Researcher: The target is small ribosomal subunit protein bS6 from unclassified Spirochaetota: MRPYELTVIFPTEEELYRPAKESVSATLKELGGEIVKEDELGERQLAYEIKDRMRGRYVLYVYKLPPEKVIAAEKVFKLETNILKYLFIRAED

The starting nanobody is: EVQLVESGGGVVQPGGSLRLSCVASRIDFDLVPMAWYRQTPGNQRDWLATIFITGYTNYADSVKGRFTVSRDNAKNTVYLQMNSLRPEDTALYYCRDEFNEYWGQGTLVTVSS

Here is the predicted structure of the unmutated complex.
Amino acid sequence: MRPYELTVIFPTEEELYRPAKESVSATLKELGGEIVKEDELGERQLAYEIKDRMRGRYVLYVYKLPPEKVIAAEKVFKLETNILKYLFIRAED
Amino acid sequence: EVQLVESGGGVVQPGGSLRLSCVASRIDFDLVPMAWYRQTPGNQRDWLATIFITGYTNYADSVKGRFTVSRDNAKNTVYLQMNSLRPEDTALYYCRDEFNEYWGQGTLVTVSS
């Protein structure tokens, strides 16, 4: 399994943020992901407006995940209304 | 609005070295992966290297072992150290914020004798 760097932006409201953040963790673990780190990076101003918001809460996830499971994770994340934006990047060997 | 400004390009002989810089403004630089691309006239931009938020790096095969990407988050700057330069490395070099998809204006590198 290879480490992936996943950056996610969530809404700022705690009642939206906290369940969505935990749902991402749960999805990665359910797909067989092995945690390396999860860092709450805080509330920041966005580079541009996303889903009518100018601020968001950033979380950095580093997981070891089978490459074939990334597509499955993305399908779940695309349906989550409380994810403003995400990006997976795979580390080289 | 995010602004990326490349510098450090110039004319160098084959076998020489250059260090490119890209300074970012109006961005939380420590929250985004950064990359370098290059472009020759009439061609698409070619990806060269990416540096992750965590410091991991990826390289295209064409530059692996010759180019090194690094970042200094205190200065909002990403660097590309280019060694053993060849005439085919002549191009316009761009940095890119891979998360927000912003491009710099480019800095020209010319490798000729």

Where do they meet?

Modeller: The binder covers a face of the target's strands, where hydrophobic L41, L60, L87 and I89 lie among charged E5 and R44, and reaches target loops around Y48 and A91. Numbering is sequential along each chain, with no antibody scheme. Every structure and binding outcome here is computed rather than measured.

Researcher: The first trial is L31I. In CDR1, binder L31 rests against target L41, R44 and Y58. Does this mutation make a weaker binder?

Modeller: No, a stronger one is predicted, and it becomes the running best. I31 touches the same three residues, so the contacts don't explain the gain. Branching nearer the backbone may fit this spot better.

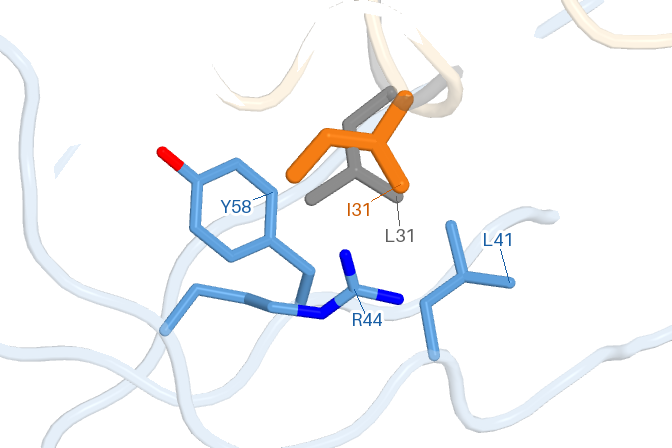
L31I, with the old side chain gray, the new one orange, and target L41, R44 and Y58 blue. Here and below, any dashes link polar atoms that lie close in one sampled model; a bond that most other predictions lack is treated as absent in the text.

Researcher: Also in CDR1, binder D30 forms a salt bridge with target R44, and P33 touches target I89. What's the effect of D30R/P33I?

Modeller: Negative, and strongly so in the prediction. The binder can't be placed reliably, so its new contacts are unknown. Arginine may repel target R44, and losing proline may loosen the loop, but this trial can't separate the two.

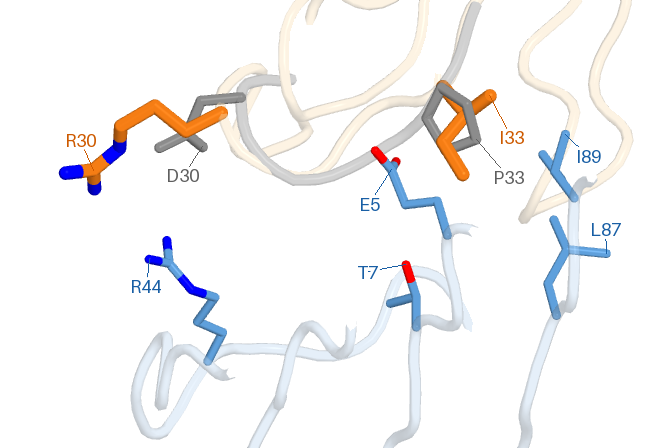
D30R/P33I with target E5, T7, R44, L87 and I89.

Researcher: I31L/I53L restores the binder's leucine beside target L41, R44 and Y58, and replaces CDR2's I53, which touches target E5 and L60 and makes a backbone hydrogen bond to E5. With only those differences, would binding remain the same?

Modeller: No, it is predicted to decrease sharply. L31 keeps its three partners, while L53 keeps E5 but loses L60. Undoing the earlier gain probably costs something, and poorer packing at 53 may add to it.

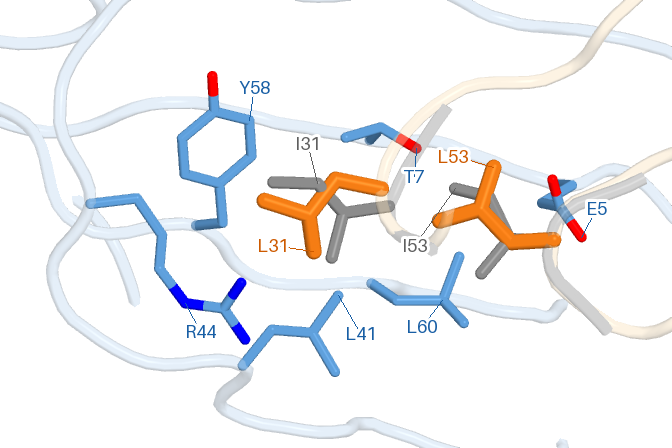
I31L/I53L with target E5, L41, R44, Y58 and L60.

Researcher: In CDR2, binder F52 lies against target E5, I89, R90 and A91. Where does F52K land relative to the running best?

Modeller: Below it in predicted binding. K52 keeps those neighbours and hydrogen-bonds to the backbone of R90 and A91, while binder N58 loses its bond to target E92's backbone. The new bonds may not repay the cost of putting a charge against hydrophobic I89.

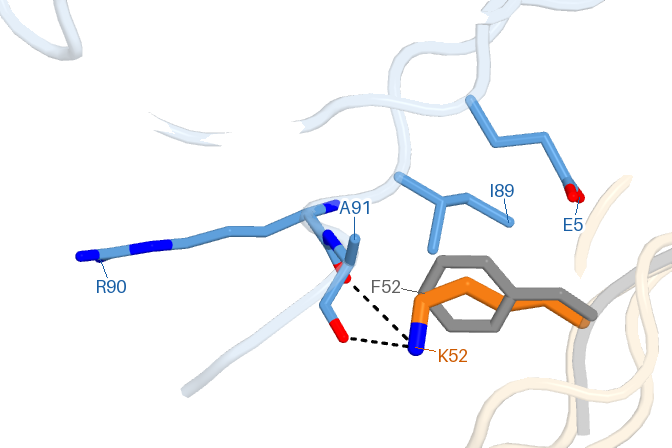
F52K with target E5, I89, R90 and A91.

Researcher: Binder I31 sits against target L41, R44 and Y58. Does I31Y weaken binding?

Modeller: Yes, predicted binding is much weaker. Y31 still touches L41 and R44 and adds a hydrogen bond to R44, but loses Y58. The ring is probably too bulky to settle where isoleucine does.

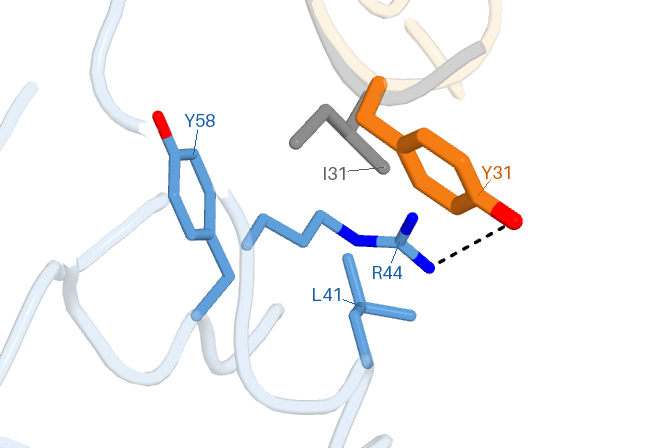
I31Y with target L41, R44 and Y58.

Researcher: F52T removes the binder's ring from target E5, I89, R90 and A91. What's the effect?

Modeller: Positive, by prediction, so the running best now carries L31I/F52T. T52 gives up R90 and A91, keeps I89 and E5, and hydrogen-bonds to E5. Packing against E5 also shifts from binder I53 to T54. Threonine seems to suit this mixed surface, offering a hydroxyl to the carboxylate and a methyl to I89.

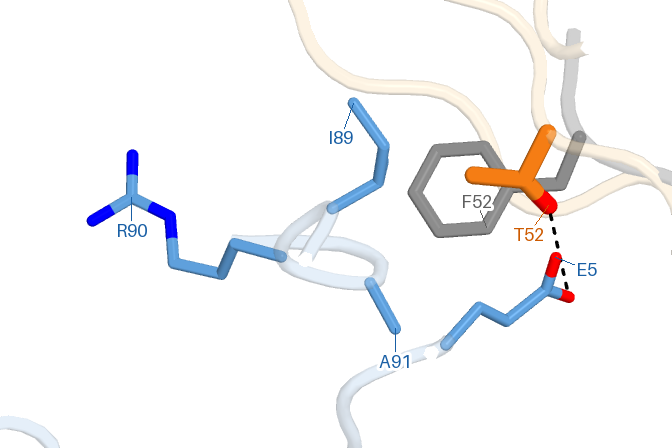
F52T with target E5, I89, R90 and A91.

Researcher: Binder I53 now touches target L60 and keeps its backbone bond to E5. If I53V were the only difference, would binding remain the same?

Modeller: Yes, it is expected to stay about the same, and I53 is kept. V53 retains both interactions and packs against E5, which binder T54 stops doing. A shorter branched side chain apparently suffices to reach L60.

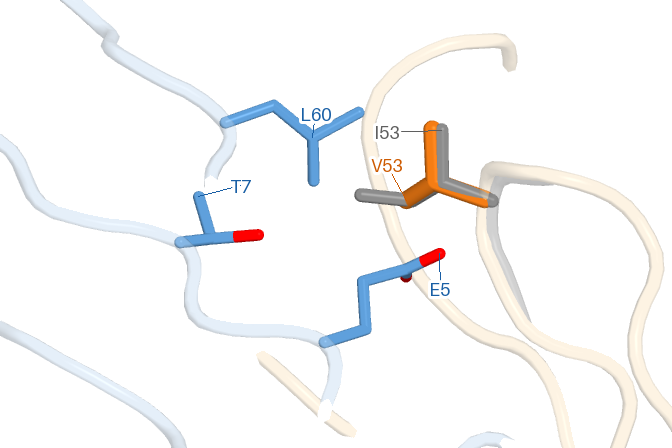
I53V with target E5, T7 and L60.

Researcher: In CDR3, binder Y102 leans on target Y48. Where does Y102V land?

Modeller: On par in predicted binding, so the running best keeps Y102. V102 makes no lasting contact with the target, while binder N100 gains a backbone hydrogen bond to Y48. Either the aromatic contact matters little or the new bond offsets its loss.

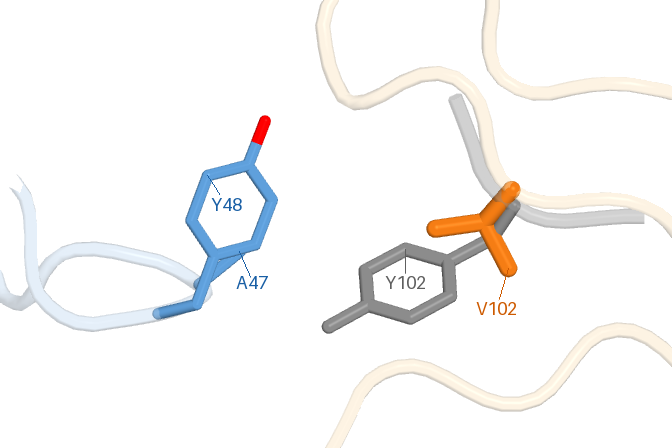
Y102V with target A47 and Y48.

Researcher: Binder T52 touches target E5 and I89 and hydrogen-bonds to E5. Does T52Y make a weaker binder?

Modeller: Yes, a far weaker one in the prediction. Y52 touches both residues but lacks the hydrogen bond. Binder N58 also loses its bond to target R90's backbone, and binder F99 loses target Y86. The large ring probably carries its hydroxyl too far out and nudges the binder aside.

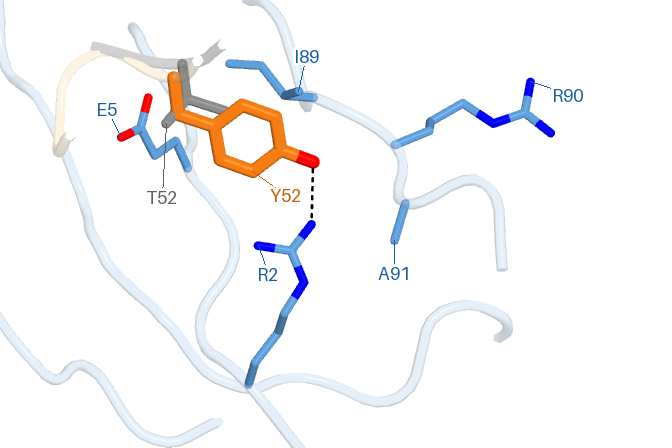
T52Y with target R2, E5, I89, R90 and A91.

Researcher: Binder Y56 in CDR2 touches target A91 and E92, while F99 in CDR3 spans target T7, I9, Y58, K85, Y86 and L87. What does Y56F/F99N do to binding?

Modeller: The predicted effect is negative. F56 keeps only A91. N99 packs against only L87, with a backbone hydrogen bond to K85, and binder P33 picks up L87 too. A polar amide may cover this patch poorly, but losing the hydroxyl at 56 could also contribute.

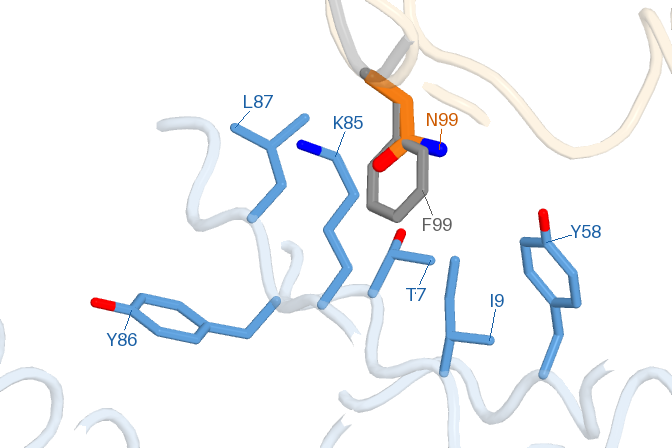
F99N with target T7, I9, Y58, K85, Y86 and L87.

Researcher: Binder P33 rests on target I89. If P33L were the only difference, would binding remain the same?

Modeller: No, modelled binding falls steeply. L33 still touches I89, but binder I31 loses target L41. Proline's compact, rigid ring may hold CDR1 in position, which would also fit the D30R/P33I result.

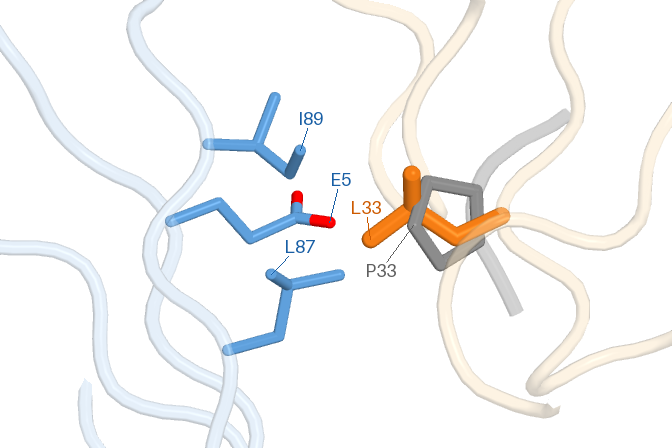
P33L with target E5, L87 and I89.

Researcher: Binder I53 contacts target L60 and has a backbone bond to E5. Where does I53M land relative to the running best?

Modeller: Roughly on par, as computed, and I53 stays. M53 touches target L41 and L60, though binder positions 53 and 54 both lose their backbone bonds to E5. The extra hydrophobic contact may compensate. Both tolerated replacements, valine and methionine, preserve the L60 contact.

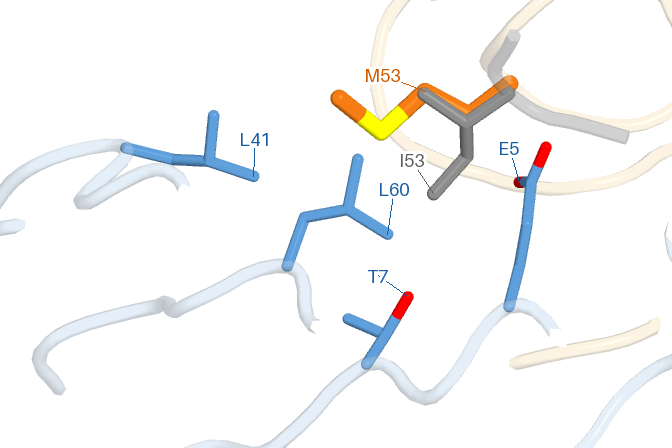
I53M with target E5, T7, L41 and L60.

Researcher: Binder Y56 meets target A91 and E92, and F99 covers the target patch around T7, K85 and L87. Does Y56H/F99W weaken binding?

Modeller: Yes, the predicted loss is large. H56 keeps only A91. W99 retains all of phenylalanine's partners, adding a hydrogen bond to target Y58 and a backbone one to K85. Yet binder I53 and T54 lose their backbone bonds to target E5, and N58 loses its bond to target R90. Tryptophan's bulk or histidine's altered packing could be unsettling CDR2; neither is tested alone.

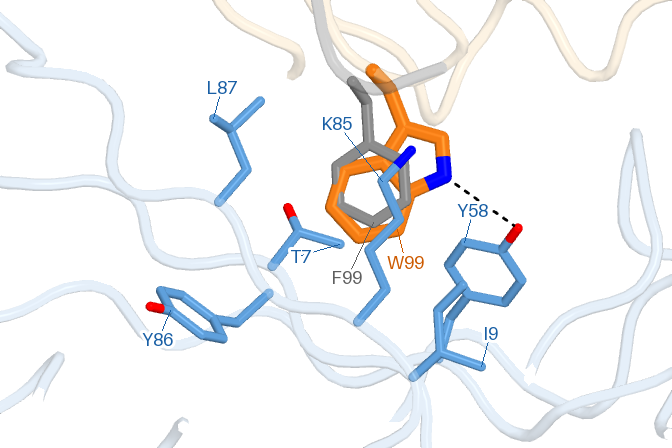
F99W with target T7, I9, Y58, K85, Y86 and L87.

Researcher: I31M changes the binder residue nestled against target L41, R44 and Y58. What's its effect?

Modeller: Negative, according to the prediction. M31 keeps all three contacts, but binder D30 loses its salt bridge with R44. The longer, more flexible chain may disturb the arrangement around that arginine.

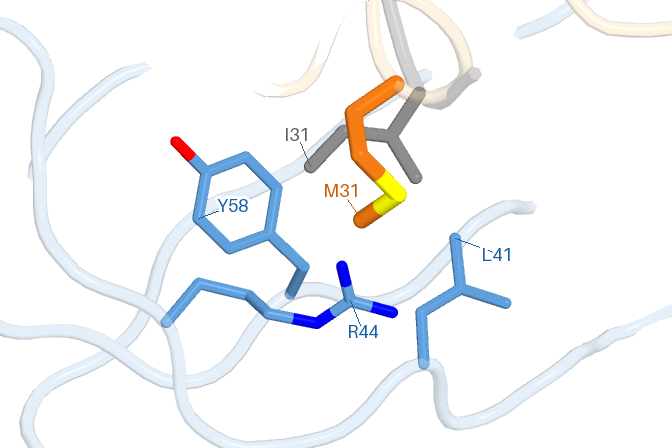
I31M with target L41, R44 and Y58.

Researcher: I31E puts an acid where that same isoleucine meets target L41, R44 and Y58. With that mutation alone, would binding remain the same?

Modeller: No, it is expected to drop greatly. E31 touches L41 and forms a salt bridge with R44, but stops packing against R44 and Y58. Binder D30 loses its own bridge, and Y102 leaves target Y48. The design seems to trade one salt bridge for another while sacrificing hydrophobic packing.

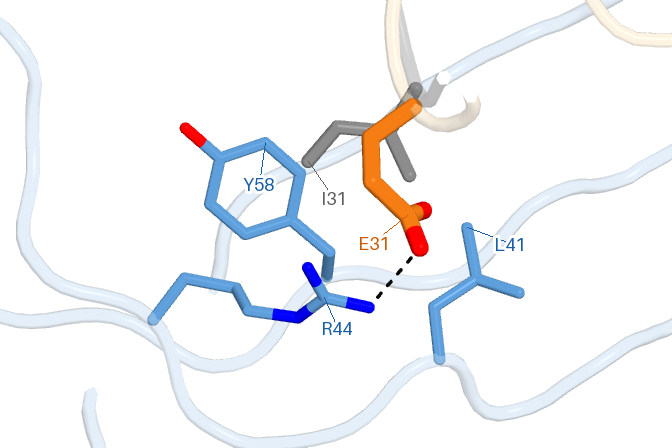
I31E with target L41, R44 and Y58.

Researcher: In CDR2, binder T54 touches target E5 and bonds to it through backbone and side chain. Binder F99 contacts target T7, I9, Y58, K85, Y86 and L87. Where does T54S/F99L land?

Modeller: Above the running best in predicted binding, and both mutations are kept. S54 retains both bonds to E5 and adds one to target K37, while L99 touches just T7, K85 and L87. Binder I53 regains packing against E5 and Y56 reaches target V62, though N58 loses its bond to target R90. Smaller side chains may let the binder settle better, but neither mutation can be credited alone.

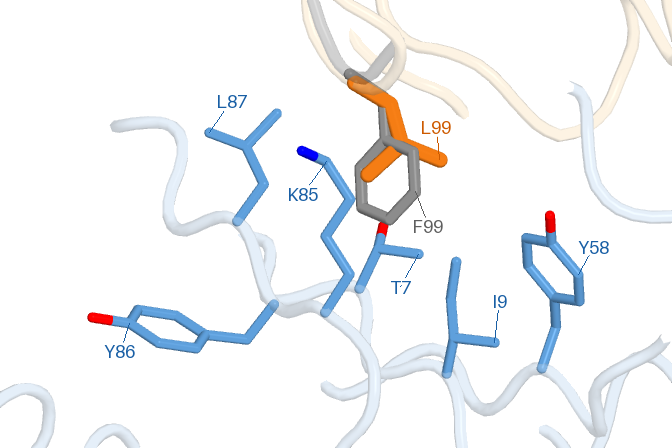
F99L with target T7, I9, Y58, K85, Y86 and L87.

Researcher: Which design is best overall?

Modeller: L31I/F52T/T54S/F99L, which has a confidently modelled interface and is predicted to bind far better than the start: EVQLVESGGGVVQPGGSLRLSCVASRIDFDIVPMAWYRQTPGNQRDWLATITISGYTNYADSVKGRFTVSRDNAKNTVYLQMNSLRPEDTALYYCRDELNEYWGQGTLVTVSS

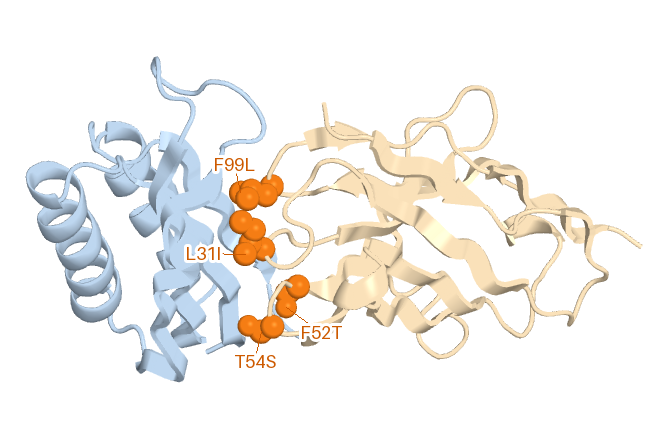
The final complex, with the target pale blue, the binder pale orange, and side chains that differ from the start as orange spheres.

Researcher: What does this target want from a binder?

Modeller: In CDR1, the predictions favor isoleucine at 31 against target L41, R44 and Y58, and proline at 33 over target I89. Binder D28 and D30 pair with R44 in the best design, although neither is tested alone.

In CDR2, they favor small, hydroxyl-bearing threonine at 52, bonded to target E5, and a hydrophobic residue at 53 that reaches target L60, whether isoleucine, valine or methionine. Serine at 54, linking target E5 and K37, is favored together with leucine at CDR3 position 99, against target T7, K85 and L87. Tyrosine stays at 56, though its replacements appear only in pairs, while the ring at 102 seems dispensable.

The predictions disfavor aromatic, acidic or long flexible side chains at 31, replacing the proline at 33 with leucine, and rings or lysine at 52. Several variants gain hydrogen bonds and still fall in predicted binding, so an added bond is worth judging by what it displaces.